Designing a nanobody against a mycobacterial SnoaL-like protein

A phenylalanine sits on a helix of the target, a SnoaL-like domain-containing protein from Mycobacteriaceae, with charged side chains around it. This ring and its surroundings form the site for a 123-residue nanobody. All structures and binding effects described here are computed, and none has been measured.

Target sequence: MLILEGPADGADIVTDVMGRWKAGVDFHRPEQVAALFTEDALFQGLHPDPTRGTAAIIDYYAGQPQDLWAEFALLTCRRYTAGMIVGYLAVDFHAGTRSVTSTHLTVVLVHGSTGWHIAHYHVSLIP

Starting nanobody: QVQLQESGGGLVQAGGSLRLSCAASERTSNIFTVGWFRQAPGREREFLAQIFPRDGETYYAESVKDRTTISRDNAKNTVYLEMNNLNADDTGIYFCAAPLWSTTARYSMKMYWGQGTQVTVSS

Predicted complex (target, then binder):
Amino acid sequence: MLILEGPADGADIVTDVMGRWKAGVDFHRPEQVAALFTEDALFQGLHPDPTRGTAAIIDYYAGQPQDLWAEFALLTCRRYTAGMIVGYLAVDFHAGTRSVTSTHLTVVLVHGSTGWHIAHYHVSLIP
Amino acid sequence: QVQLQESGGGLVQAGGSLRLSCAASERTSNIFTVGWFRQAPGREREFLAQIFPRDGETYYAESVKDRTTISRDNAKNTVYLEMNNLNADDTGIYFCAAPLWSTTARYSMKMYWGQGTQVTVSS
Repeated sequence: MLILEGPADGADIVTDVMGRWKAGVDFHRPEQVAALFTEDALFQGLHPDPTRGTAAIIDYYAGQPQDLWAEFALLTCRRYTAGMIVGYLAVDFHAGTRSVTSTHLTVVLVHGSTGWHIAHYHVSLIP
Repeated sequence: QVQLQESGGGLVQAGGSLRLSCAASERTSNIFTVGWFRQAPGREREFLAQIFPRDGETYYAESVKDRTTISRDNAKNTVYLEMNNLNADDTGIYFCAAPLWSTTARYSMKMYWGQGTQVTVSS
């Protein structure tokens, strides 16, 4: 008997990690955000220059407005291996009540000794 | 639809303690995390403490960690903030905030803020 798997386990994992990411962003806790990433994570924020490693991620989020907050919704995810899930999300970044930037976000999650972490983060603007 | 309600504010003497409550109008299963903040007149909103109700994990701002405790009572759908040894600089409006899972769109999360409760510390 062949058992066909859907993406359900991956969806719960992605949204738990991204929920923690959202809390760190909204609460303006850059170190808490960076802790969700692998030490050597590749990171592409809304700035065109990609970076590597958690120190750059801390600097990126520390530079955000104090009233930045994010809303997300998982669009889809795919579990490629037992230890690798790719998530695709819609994310709205709010600068207080002044503006909203709508984006699509891809995250690659990997399972390590301390749980699931973001190894790759790439956000793109929605024109 | 979802509401957060703070309570426990009021007038407190310097050196005293406060215990604030944050209750959600809906089930605790929708609450992912709860943060406490405060805002004094003319100042930016300040993060104080955060708890994840499901597993009890907590985070504290360095400036208040020695005198602050955040805790939960999941049966009452309530998160508490206790702060000791209050001084005049602790005067302000205290807010709870929570990212909640959407009840209408699966795998989405929105931020909600309470109305705030005033704490005034007599000097």

Numbering runs sequentially along each chain, with no antibody scheme. In the starting model, the nanobody's T33, F37, F47, Q50 and M111 surround that phenylalanine, target F27. CDR2 faces target R20, while CDR3 runs along target E71 to L74. Each variant is built from and compared with the parent sequence, the best design so far.

Q: What does G to N at position 35, in CDR1, do?

A: It is predicted to be very damaging. The glycine only grazes target F27, and with asparagine the model finds no reliable binding arrangement. There may be little room for a side chain here.

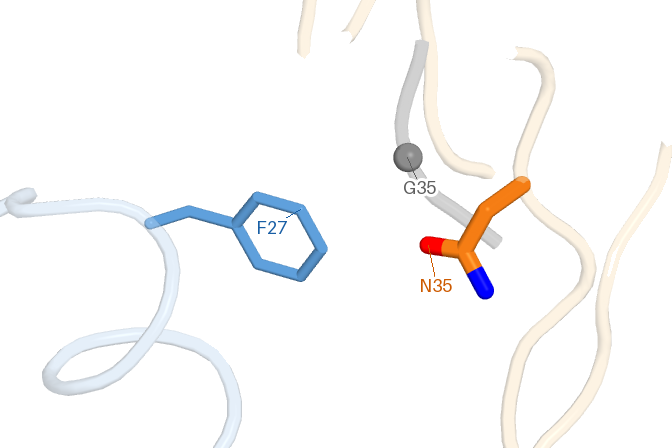
G to N at position 35 beside target F27, with the old side chain in gray, the new one in orange and target residues in blue. In every panel, a dashed line is a polar contact in that particular model; the text goes by what most predictions agree on, which may be fewer bonds.

Q: How about F to D at position 52, E to Y at position 57 and S to I at position 108?

A: Predicted binding is sharply reduced, and the nanobody cannot be placed with confidence. In the parent sequence, F52 rests against target R20, E57 forms a salt bridge with it, and S108 touches target A73. Disturbing R20's partners is a plausible cause, though no change is tested alone.

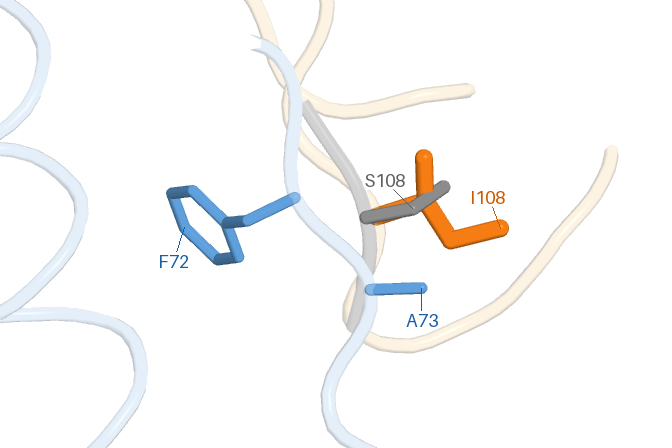
S to I at position 108, with target F72 and A73.

Q: What happens with S to K at position 102, in CDR3?

A: This change is predicted to be severely damaging, leaving no dependable model of the complex. The serine has no lasting contact with the target, so the contacts do not explain the result.

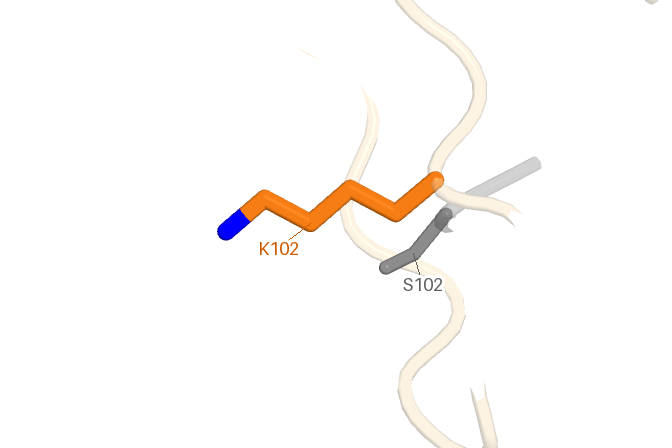
S to K at position 102, with no target residue close enough to draw.

Q: And G to R at position 35?

A: Predicted binding is greatly reduced, again with no trustworthy placement. Arginine is long and charged, asparagine smaller and neutral, yet both fare badly. That suggests a shortage of space near target F27.

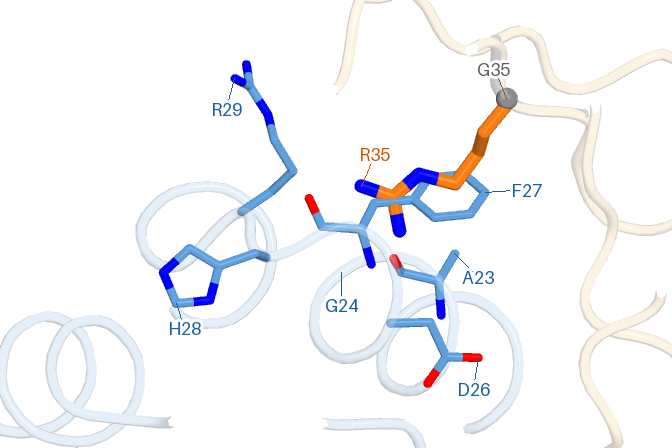
G to R at position 35, laid onto the parent's pose, with target residues including D26, F27 and R29.

Q: What follows from F to K at position 32, Y to A at position 107 and M to W at position 109?

A: The set is predicted to be highly damaging, and no convincing complex emerges. In the parent, F32 lies over target D16, G19 and R20, Y107 covers A11, T15 and L74, and M109 fits against G19, K22 and F72. Losing aromatic surface or forcing in a bulky tryptophan could each be responsible.

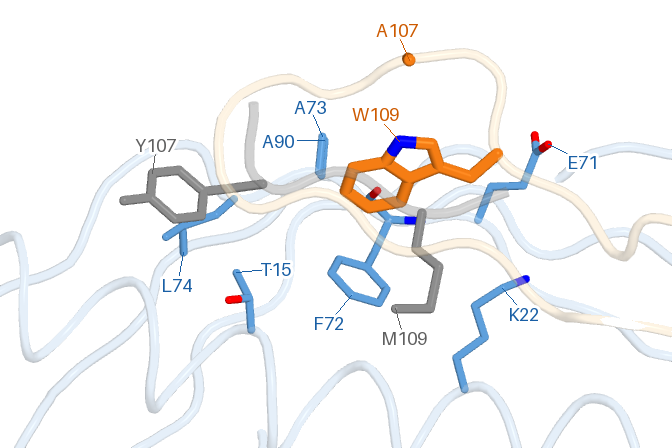
M to W at position 109 and Y to A at position 107, laid onto the parent's pose, with target residues including T15, K22, F72 and L74.

Q: What about F to R at position 32, G to E at position 35 and E to Y at position 57?

A: Predicted binding is strongly reduced, and the nanobody docks differently. R32 forms a salt bridge with target D16, and E35 another with target R29. Y57 gives up the salt bridge to target R20 and leans against R20 and L36. The new charge pairs belong to a shifted pose and apparently cannot make up for the original fit.

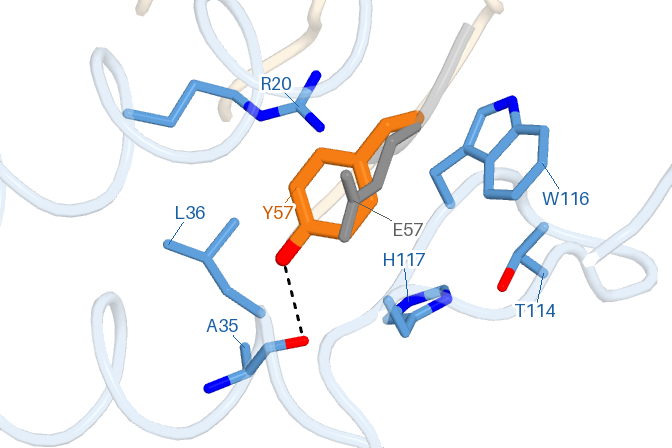
E to Y at position 57, with the old binder laid onto the new pose and target residues including R20 and L36.

Q: How do A to V at position 97, R to K at position 106 and M to I at position 111 fare in CDR3?

A: Together they are predicted to be advantageous, and this variant becomes the parent sequence. V97 sits against target F27, which alanine only brushed, and the nanobody's P99 now meets the ring too. I111 keeps target D26 but trades F27 for W69. Neither residue at 106 holds a contact. Branched hydrophobic side chains suit aromatic neighbours, so closer packing is a likely reason, but no single change can take the credit.

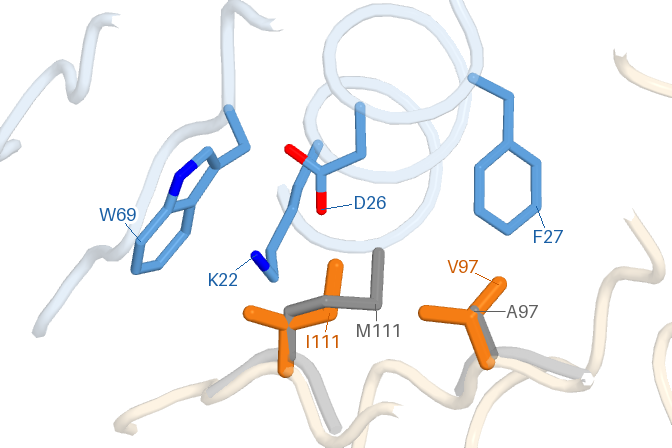
M to I at position 111 and A to V at position 97, with target K22, D26, F27 and W69.

Q: What is the effect of A to N at position 105?

A: Predicted binding is improved, and the change is carried forward. Alanine makes no steady contact, and asparagine only just reaches target A73. Nearby, the nanobody's S108 gains a hydrogen bond to the backbone of target F72. The benefit may be indirect, through how the loop settles.

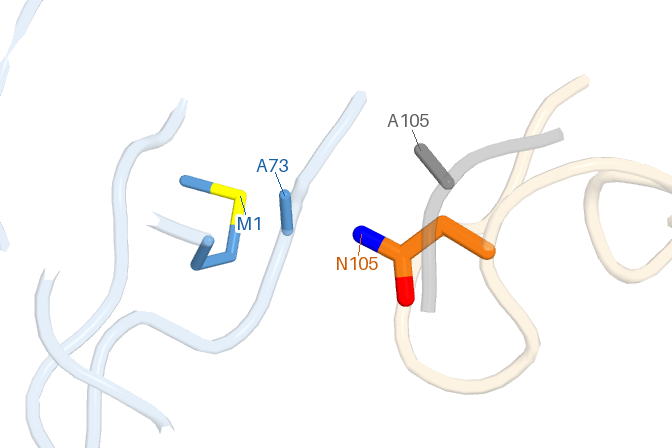
A to N at position 105, with target M1 and A73.

Q: What does P to I at position 99 do?

A: It is predicted to be advantageous and joins the parent sequence. Proline touches target F27, while isoleucine spans K22, A23 and F27. Fuller hydrophobic coverage of this helix seems to outweigh some losses, as the nanobody's W101 eases away from target T15 and F72, and its Y107 from T15.

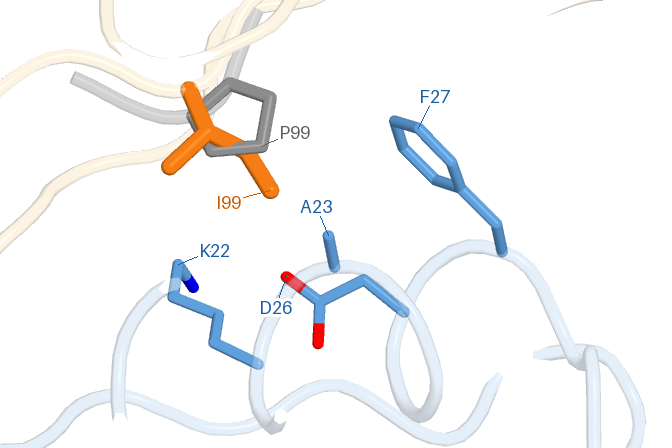
P to I at position 99, with target K22, A23, D26 and F27.

Q: How about P to W at position 53, T to A at position 103 and I to L at position 111?

A: The combination is predicted to be tolerated, without a clear gain, so the parent stays. Positions 53 and 103 remain off the interface, and leucine meets target D26 and W69 as the similar isoleucine does. The nanobody's F32 loses its contact with target D16 at no evident cost.

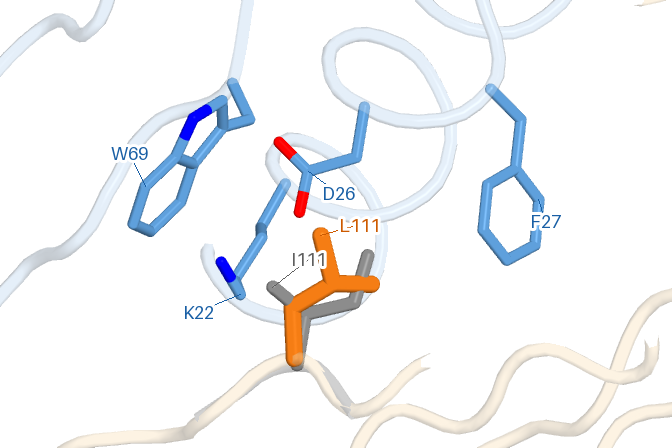
I to L at position 111, with target K22, D26, F27 and W69.

Q: What comes of M to I at position 109, K to R at position 110 and I to Y at position 111?

A: Predicted binding is heavily reduced. I109 keeps target K22 and F72 but misses T15 and G19, which the longer methionine reaches. R110 preserves the salt bridge to target E71, while Y111 keeps W69 and loses D26. The nanobody's Y107 regains target T15 but loses its backbone hydrogen bond to L74, and S108 leaves target A73. Together, the changes appear to loosen CDR3 from the target strand.

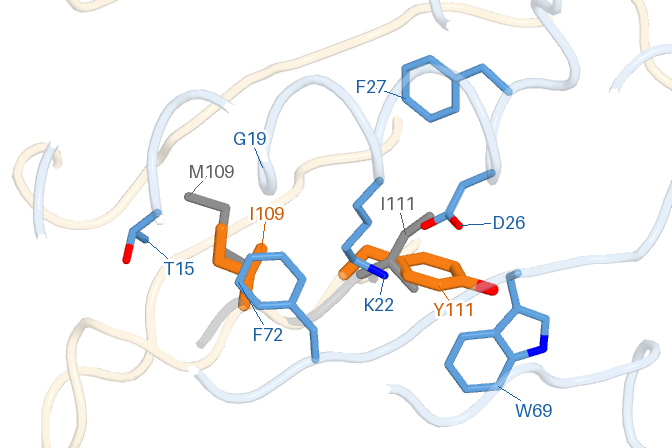
M to I at position 109 and I to Y at position 111, with target residues including T15, G19, D26 and W69.

Q: And D to R at position 55, Y to H at position 107 and S to Y at position 108?

A: This variant is predicted to be damaging. R55 loses the salt bridge to target R20, as expected when an acid becomes a base. H107 still touches target A11 and L74 and gains a hydrogen bond to T15, but the backbone bond to L74 goes. Y108 keeps target A73 without serine's bond to F72, and K110 parts from target E71. Any of these losses may contribute.

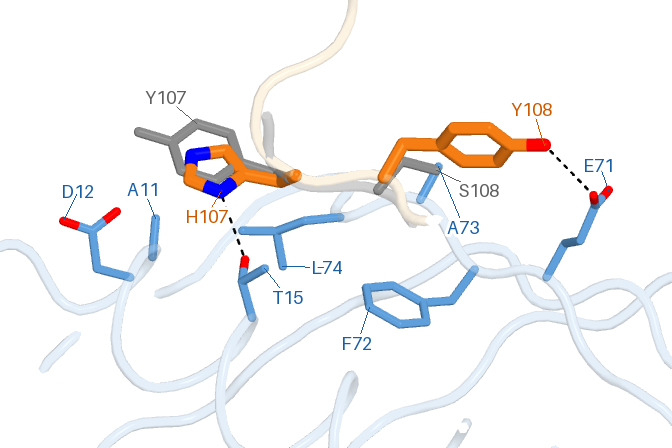
Y to H at position 107 and S to Y at position 108, with target residues including T15, E71, F72 and L74.

Q: What happens with D to E at position 55?

A: Predicted binding is essentially unchanged, and the parent keeps aspartate. Glutamate maintains the salt bridge to target R20, though it also comes near the like-charged target D16. Either acid seems to serve.

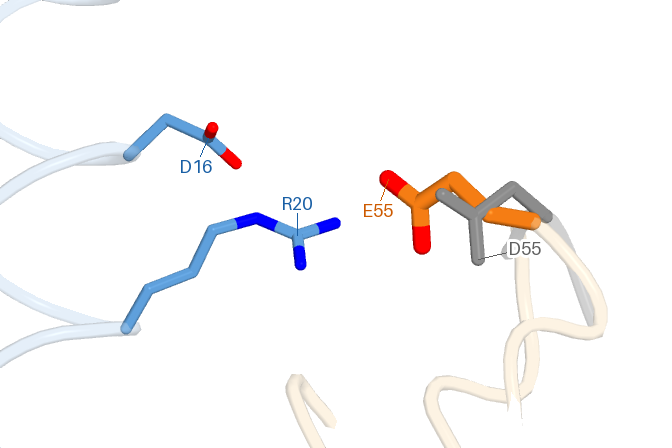
D to E at position 55, with target D16 and R20.

Q: What about S to A at position 108?

A: The change is predicted to be tolerated and is not adopted. Alanine still touches target A73 but has no hydroxyl to bond with the F72 backbone. That bond therefore looks dispensable, and is unlikely to be the whole explanation for the gain from N105.

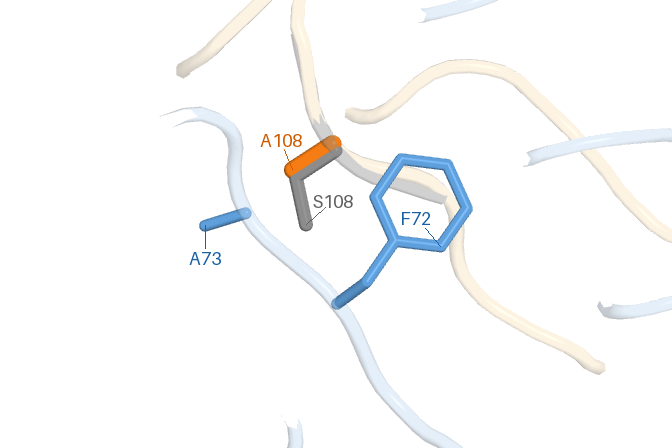
S to A at position 108, with target F72 and A73.

Q: How does W to Y at position 101 fare?

A: Predicted binding is about the same, so tryptophan stays. Tyrosine rests against target T15, which tryptophan only skims, but this peripheral contact appears to add little.

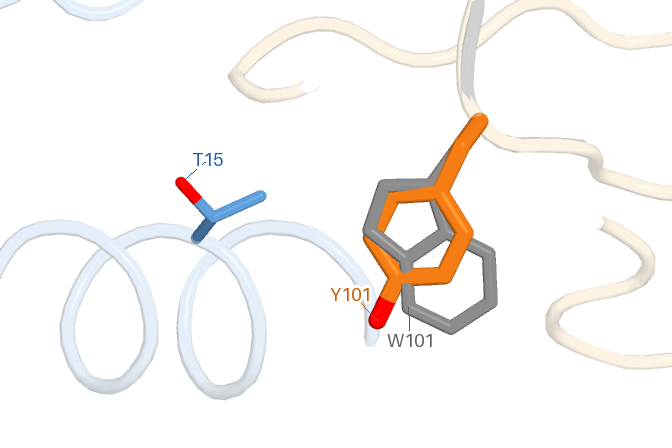
W to Y at position 101, with target T15.

Q: What does S to M at position 108 do?

A: It is predicted to be tolerated, leaving the parent as it is. Like alanine, methionine keeps target A73 and gives up the bond to F72. The position seems to accept different sizes, although isoleucine and tyrosine appear only in poorer variants with other changes.

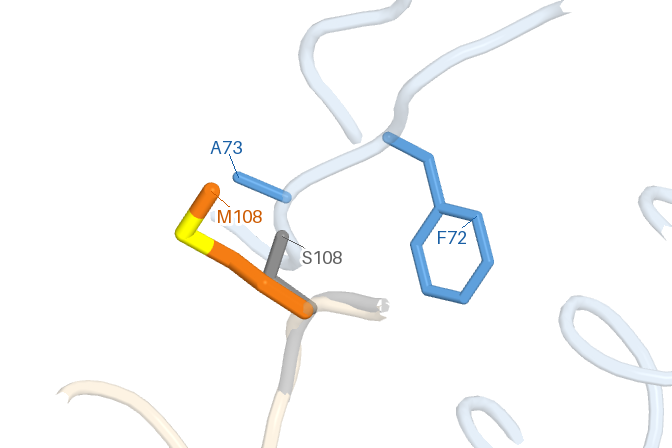
S to M at position 108, with target F72 and A73.

The best design overall carries A to V at position 97, P to I at position 99, A to N at position 105, R to K at position 106 and M to I at position 111, all in CDR3. Its modelled interface is confident, and predicted binding is greatly improved over the start.

Final nanobody: QVQLQESGGGLVQAGGSLRLSCAASERTSNIFTVGWFRQAPGREREFLAQIFPRDGETYYAESVKDRTTISRDNAKNTVYLEMNNLNADDTGIYFCVAILWSTTNKYSMKIYWGQGTQVTVSS

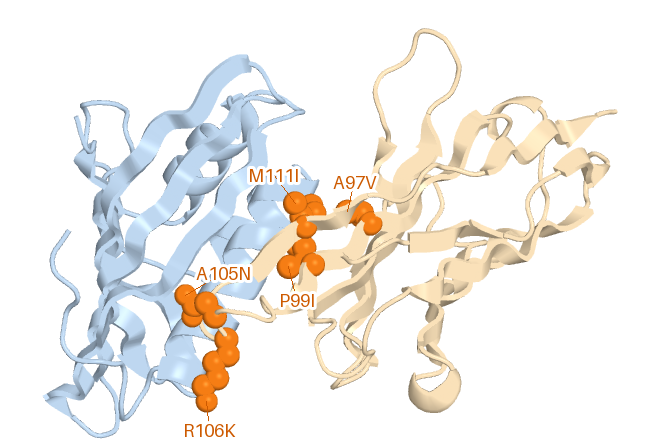
The final complex, with the target in pale blue, the nanobody in pale orange and the changed side chains as orange spheres.

The predictions favor a close, largely hydrophobic enclosure of target F27, built from the nanobody's F37, F47, Q50, V97 and I99, with glycine at 35 and isoleucine or leucine at 111 against target W69. For target R20, they favor aromatic rings at nanobody positions 32 and 52 and acids at 55 and 57. Along target E71 to L74, they favor asparagine at 105, tyrosine at 107 with its backbone bond intact, methionine at 109 and a positive charge at 110, while 108 is more forgiving. They argue against adding a side chain at 35, placing lysine at 102, stripping R20 of its partners or making combined changes that pull CDR3 off the target strand.